The target is a DUF3225 domain-containing protein from unclassified Pantoea.

Target sequence: MIMNDPKTVREITDIVKAYDKALIENDLDAINAFFLNSEEIVRYGPNENLYGAKAIAAFRAARPAGPKPRSVTAIHVIVTGKDHAIAHTEFFTPDSDKCGRQTQCWSRFPDGWKIIGAHVSYIS

Starting minibinder: SDELIEQVIENLARYQPSPEEQEEVFRVMRRLPFYTPEMVERIQDAYERWKANGGTLSSLSAR

Backbone model:
């Protein structure tokens, strides 16, 4: 099994940065397009468990405000084979000194890379 | 809390949900820790009023 193919690592890193830009802009259509359109995917957030693409999309509309601006301080990527990757993003928001951590599980589909699972938390 | 309602209405206006998608938004909202059932009802009523009044982003913001 190929590990960390350099082209694929760059591809995932760029997509993660595009995801971060969509969050900062509160671009709901762009954010939602990164997720696989399946009711089997799961996103665990700091205050919510979201089961399925419909719930994840609805969550973006249900929040009282979009995500706060954030500063990404690290991106860690592992690629296995050509079609699977995990990306970890570490970040800070302007109003907190707590490190935020976002893990995204990516798989390659005919129409591009999609998130099939995600977890966001903060260090206490 | 009127500011909170307006913020959610703005997100809904940008999302432009179908009726099915709108139902899912309110289903998710009821499970979030930020809202009471009363708050969700107020948001639903405000969103329906906003749609009935022509439903434009300019009616939500001073921009």
């Amino acid at each position: 099994m190929i590990m960390n193919d350099p082209k694929t690592v760059r591809e995932i890193t760029d997509i993660v940065k595009a995801y971060d830009k969509a969050l900062i802009e509160n671009d709901l259509d762009a954010i939602n397009a990164f997720f696989l359109n399946s009711e089997e995917i799961v996103r665990y957030g700091p205050n919510e468990n979201l089961y399925g693409a419909k719930a994840i999309a609805a969550f973006r509309a249900a929040r009282p405000a979009g995500p706060k601006p954030r500063s990404v301080t690290a991106i860690h990527v592992i690629v296995t084979g050509k079609d699977h990757a995990i990306a970890h993003t570490e970040f800070f928001t302007p109003d907190s000194d707590k490190c935020g951590r976002q893990t995204q599980c990516w798989s390659r589909f005919p129409d591009g890379w999609k998130i099939i699972g995600a977890h966001v938390s903060y260090i206490s | 809390s009127d500011e909170l309602i307006e913020q959610v209405i703005e997100n809904l206006a940008r999302y432009q949900p179908s009726p099915e998608e709108q139902e899912e938004v309110f289903r998710v909202m009821r499970r979030l820790p930020f809202y009471t059932p009363e708050m969700v009802e107020r948001i639903q009523d405000a969103y329906e009023r906003w749609k009935a009044n022509g439903g434009t982003l300019s009616s939500l913001s001073a921009r």

All structures and effects on binding described here are computed predictions, not measurements.

## Step 1: Position 60

The first swap is L to I at binder position 60, a loop site with no lasting target contact. It yields a tighter predicted binder, which becomes the baseline. I60 also stays off the target, but contacts shift elsewhere: binder Y15, E24 and L32 gain target A57, A55 and A62 respectively, while E24 loses target K54 and V28 loses target A55 and A58. Any benefit is presumably indirect.

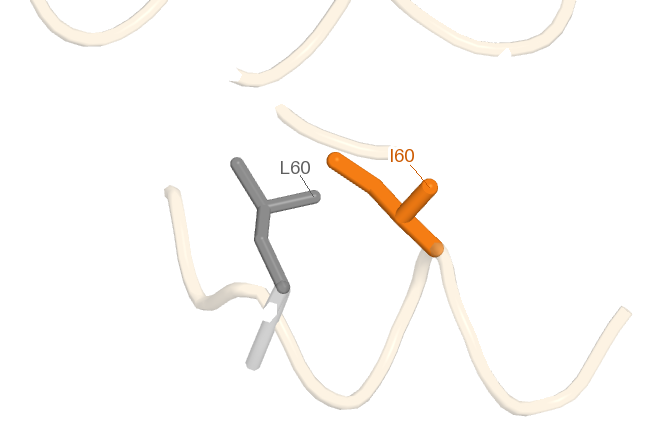
L to I at position 60, with the old side chain gray and the new orange; target residues, blue in close-ups, are too distant to appear. These views use one predicted model apiece and draw its polar contacts as dashes; the discussion ignores those that don't recur across predictions.

## Step 2: Positions 28 and 34

V to A at position 28, in helix 2, accompanies F to H at loop position 34. V28 rests on target F59, and F34 on target N47 and P64. The predicted verdict is a severely impaired binder. No reliable pose emerges, perhaps because both swaps reduce hydrophobic surface.

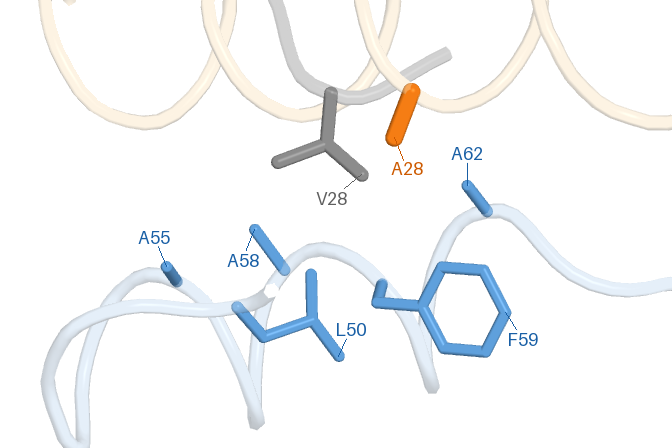
V to A at position 28, near target A55, A58 and F59.

## Step 3: Positions 11 and 25

This step combines N to R at position 11 and V to A at position 25. N11, in helix 1, hydrogen-bonds to target N26 and the R63 backbone; V25, in helix 2, covers target A58, A61 and A62. The pair presumably makes binding far inferior to the baseline. Placement becomes uncertain. Arginine may be too long for those bonds, or alanine too small for that patch.

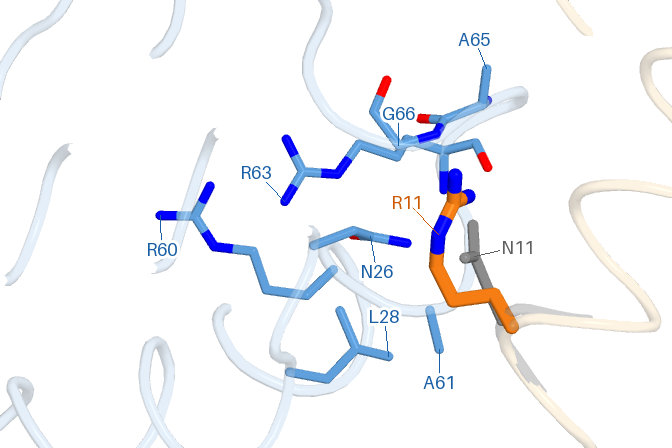
N to R at position 11, among target N26, R60, A61 and R63.

## Step 4: Positions 14 and 20

R to P at position 14, in helix 1, joins E to K at position 20, in helix 2. R14 hydrogen-bonds to the backbone of target N26, and E20 forms a salt bridge with target K54. Carrying both, the binder is predicted to be much weaker. It finds no settled position. Proline could disrupt the helix, and lysine could repel K54.

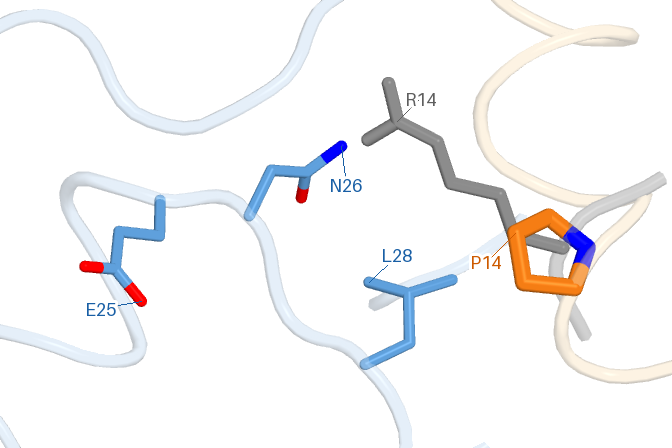
R to P at position 14, beside target E25, N26 and L28.

## Step 5: Positions 4 and 33

The swaps are L to Y at position 4, in helix 1, and P to K at loop position 33. L4 touches target P64, and P33 target N47. Following them, the complex shows essentially unchanged predicted binding, and the baseline stays. Y4 only grazes P64, K33 has no regular partner, and binder L32 and F34 release target E48 and N47. Binder Q7 now meets P64, possibly compensating.

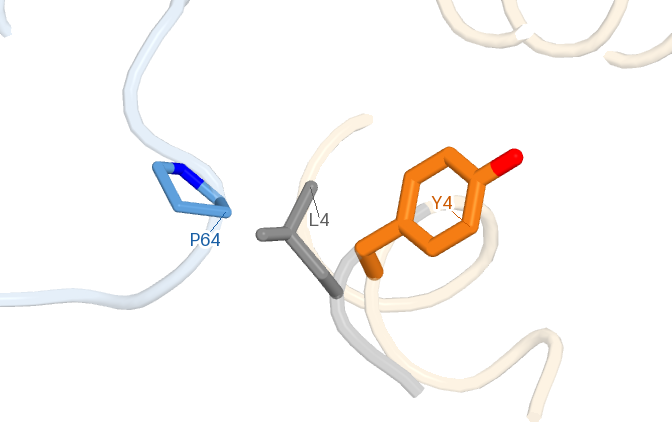
L to Y at position 4, with target P64.

## Step 6: Position 35

Y to H at loop position 35 replaces a residue that lies against target P64 and hydrogen-bonds to the backbone of target A62. The swap is expected to weaken binding greatly. No dependable complex remains, suggesting that the shorter histidine cannot reproduce tyrosine's reach and packing.

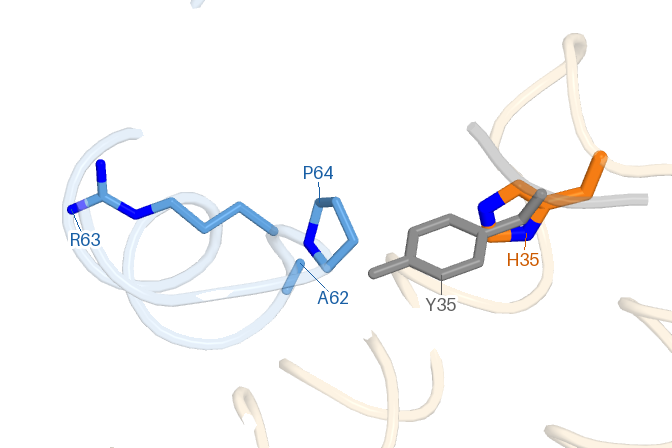
Y to H at position 35, beside target A62, R63 and P64.

## Step 7: Positions 4 and 24

L to W at position 4 comes with E to K at position 24, in helix 2. L4 contacts target P64, and E24 target A55 and A58. Together they yield a far looser predicted binder. Its orientation is unresolved; tryptophan's bulk or a positive charge near target K54 could be responsible.

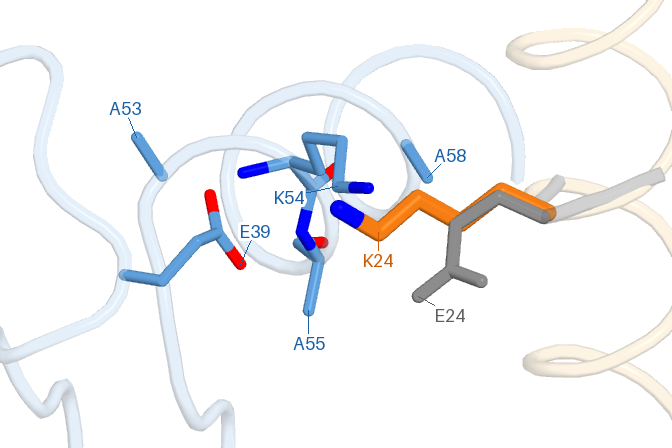
E to K at position 24, near target K54, A55 and A58.

## Step 8: Position 25

V to F at position 25 alters the residue covering target A58, A61 and A62. The computed verdict is a greatly impaired binder. F25 keeps A61 and A62 but loses A58, and the binder sits differently. The ring probably needs more room than these closely packed helices allow.

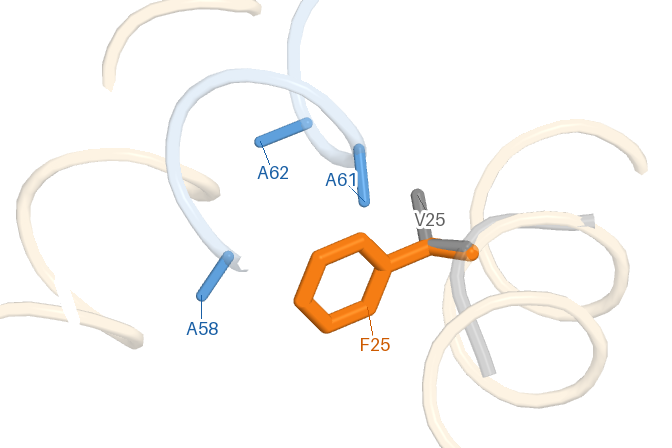
V to F at position 25, with target A58, A61 and A62.

## Step 9: Positions 32 and 34

L to R at position 32 and F to M at position 34 share a loop. L32 meets target E48, F59 and A62, and F34 meets target N47 and P64. Binding is presumably far inferior to the baseline. No convincing arrangement appears. Although arginine might pair with E48, lost nonpolar packing at either position may matter more.

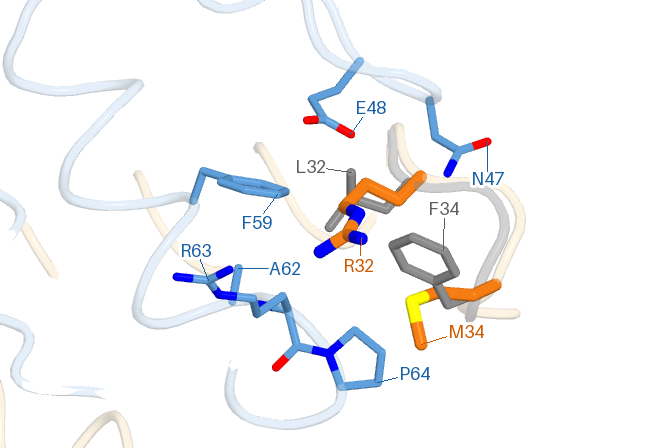
L to R at position 32 and F to M at position 34, near target N47, E48, F59 and P64.

## Step 10: Position 32

L to V at position 32 changes only the residue facing target E48, F59 and A62. Carrying it, the binder is predicted to be much weaker. The pose becomes unreliable, so hydrophobicity alone seems insufficient: leucine's length and shape probably count.

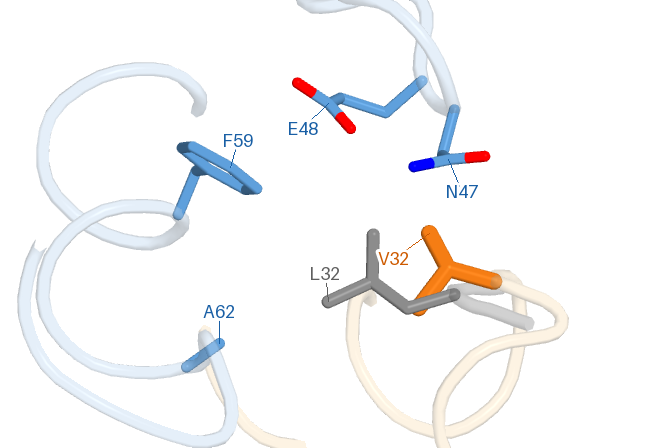
L to V at position 32, with target E48, F59 and A62.

## Step 11: Positions 20 and 24

E to Y at position 20 accompanies E to N at position 24. E20 pairs with target K54, while E24 lies on target A55 and A58. Following these swaps, the modelled complex shows sharply impaired binding. Its geometry is uncertain, plausibly because both negative charges near K54 disappear.

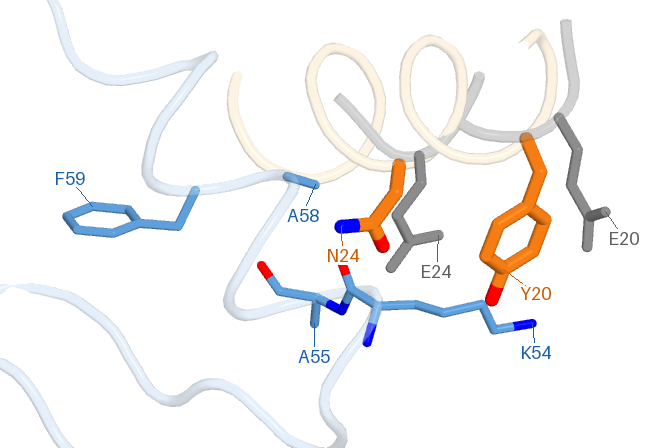
E to Y at position 20 and E to N at position 24, near target K54, A55 and A58.

## Step 12: Positions 12 and 32

L to K at position 12, in helix 1, joins L to A at position 32. L12 brushes target A61, and L32 touches target E48, F59 and A62. The pair is expected to weaken binding severely. No clear binding mode survives. Given step 10, shortening L32 may suffice, though K12 could contribute.

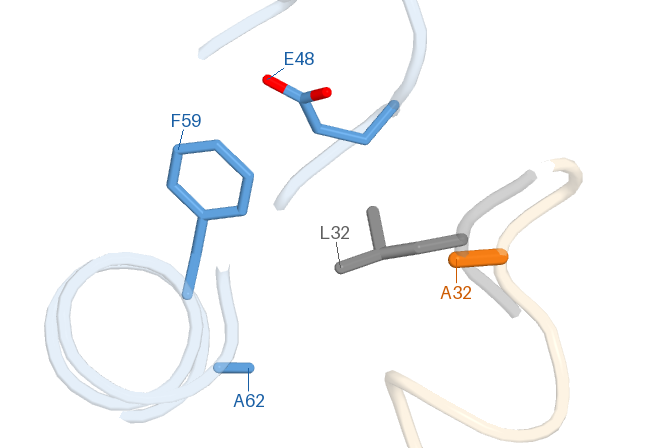
L to A at position 32, with target E48, F59 and A62.

## Step 13: Positions 15 and 24

Y to K at position 15, in helix 1, comes with E to I at position 24. Y15 covers target A57 and A61, and E24 target A55 and A58. The swaps yield a looser predicted binder. K15 only skims target D29 and N32, while I24 meets target K54 and A58. Binder F34 and Y35 also lose target N47 and P64, respectively. Removing the aromatic cover from the alanines is a plausible cause, though not isolated.

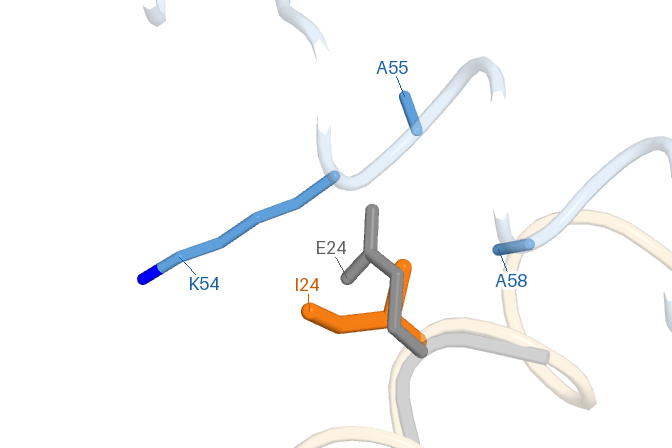
E to I at position 24, beside target K54, A55 and A58.

## Step 14: Positions 24 and 32

Here E to Y at position 24 accompanies L to I at position 32. E24 faces target A55 and A58, and L32 target E48, F59 and A62. The predicted verdict is a heavily impaired binder. It cannot be placed reliably. Tyrosine may crowd the target helix, or isoleucine, branched like valine, may fit poorly.

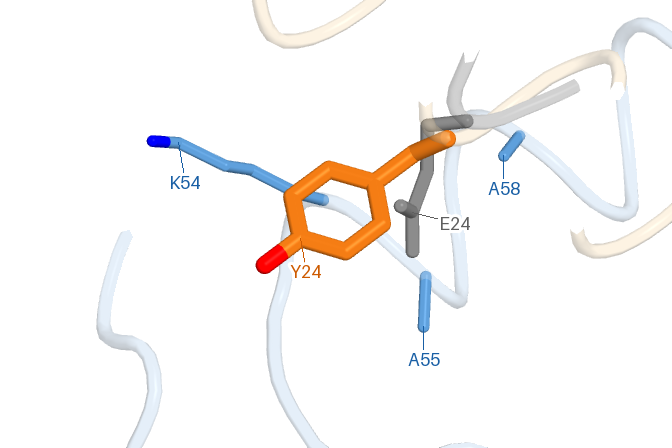
E to Y at position 24, beside target K54, A55 and A58.

## Step 15: Positions 28 and 29

V to L at position 28 and M to F at position 29 alter helix 2 neighbours that touch target F59 and A62, respectively. They presumably make binding far inferior to the baseline. No trustworthy pose results, perhaps because the added bulk holds the helices apart.

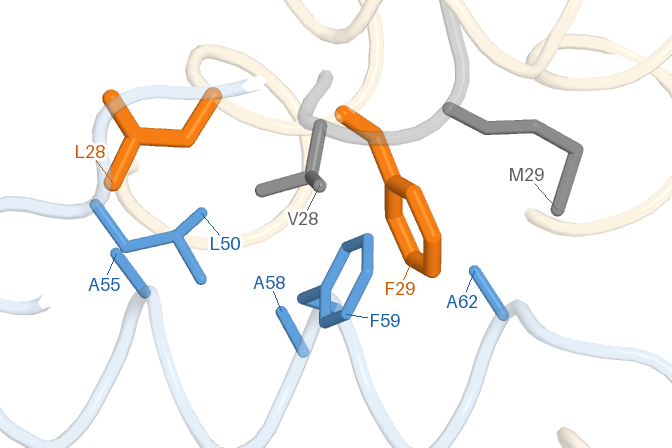
V to L at position 28 and M to F at position 29, near target A58, F59 and A62.

## Step 16: Positions 19 and 24

P to E at position 19, early in helix 2, joins E to V at position 24. P19 has no persistent target contact; E24 touches target A55 and A58. Carrying both, the binder is predicted to be stronger and becomes the baseline.

E19 stays free of the target, and V24 keeps A58. Binder Q7 gains target P64 and a backbone-to-backbone hydrogen bond with target A65, which binder E10 also touches, while some packing on target A61 and A62 is lost. A small resettling of the helices may explain the gain, but neither swap can be credited alone.

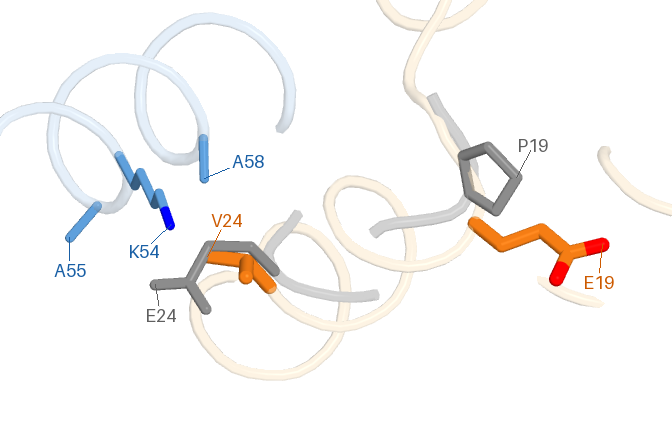
P to E at position 19 and E to V at position 24, with target K54, A55 and A58.

## Step 17: Positions 16 and 25

Q to K at loop position 16 accompanies V to I at position 25. Q16 has no regular target partner, and V25 now touches target A58 and A62. Following the swaps, the complex shows improved predicted binding, and both are kept. K16 remains unengaged, I25 adds target A61, and binder Y15 moves from target A57 to L28. Isoleucine may fill space without the crowding suspected for phenylalanine, although K16 could contribute.

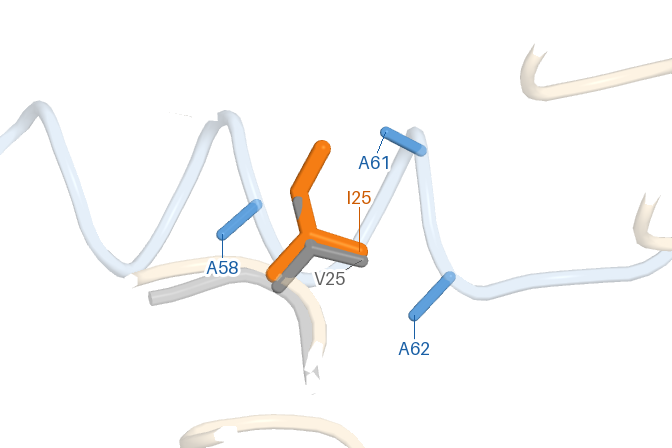
V to I at position 25, with target A58, A61 and A62.

## Step 18: Positions 22 and 24

Q to E at position 22 comes with V to E at position 24, both in helix 2. Q22 makes no sustained target contact, and V24 touches target A58. The pair is expected to improve binding and enters the baseline. E22 stays off the target, while the restored E24 spans target K54, A55 and A58. Longer reach and more negative charge near K54 may both help.

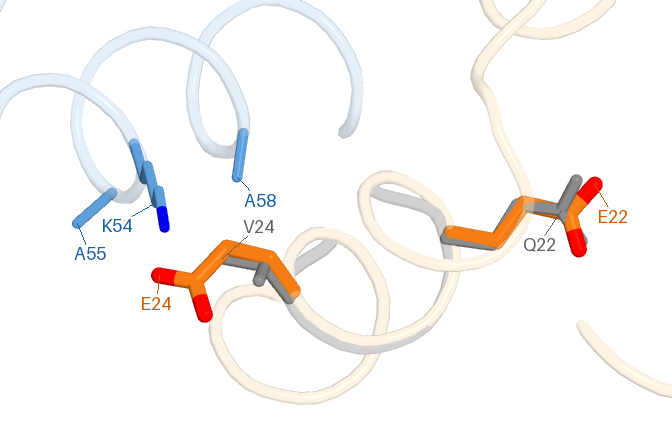
Q to E at position 22 and V to E at position 24, with target K54, A55 and A58.

## The resulting design

The best design carries K16, E19, E22, I25 and I60. It is predicted to bind far better than the start, with a confidently modelled interface.

Final sequence: SDELIEQVIENLARYKPSEEEEEEIFRVMRRLPFYTPEMVERIQDAYERWKANGGTLSSISAR

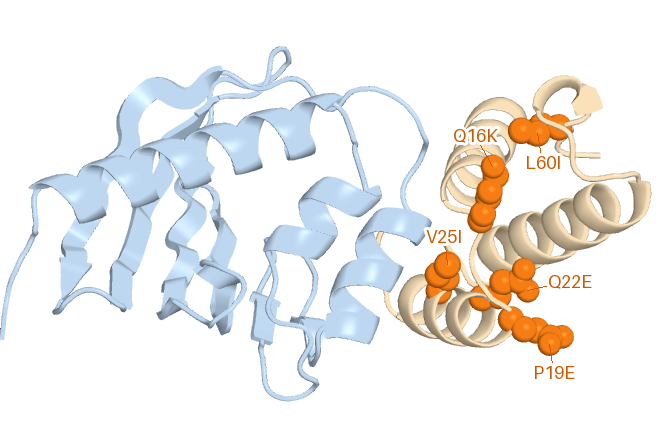
The final complex, with the target pale blue, the binder pale orange and side chains differing from the start as orange spheres.

The predictions favor closely sized nonpolar side chains against target A58, F59, A61 and A62. On the binder, that means leucine at 32 and isoleucine or valine at 25, with V28, M29 and Y15 supported less directly by paired swaps. Along the target's loops they favor binder Y35 and, again from paired swaps, aromatic F34 and hydrogen-bonding N11. Near target K54 they favor glutamate at binder positions 20 and 24, although 24 also accommodates valine.

The clearest things to avoid are phenylalanine at 25, valine at 32 and histidine at 35, each very costly to predicted binding on its own. Proline within helix 1 and positive charge facing target K54 also look unfavorable, though neither is tested alone.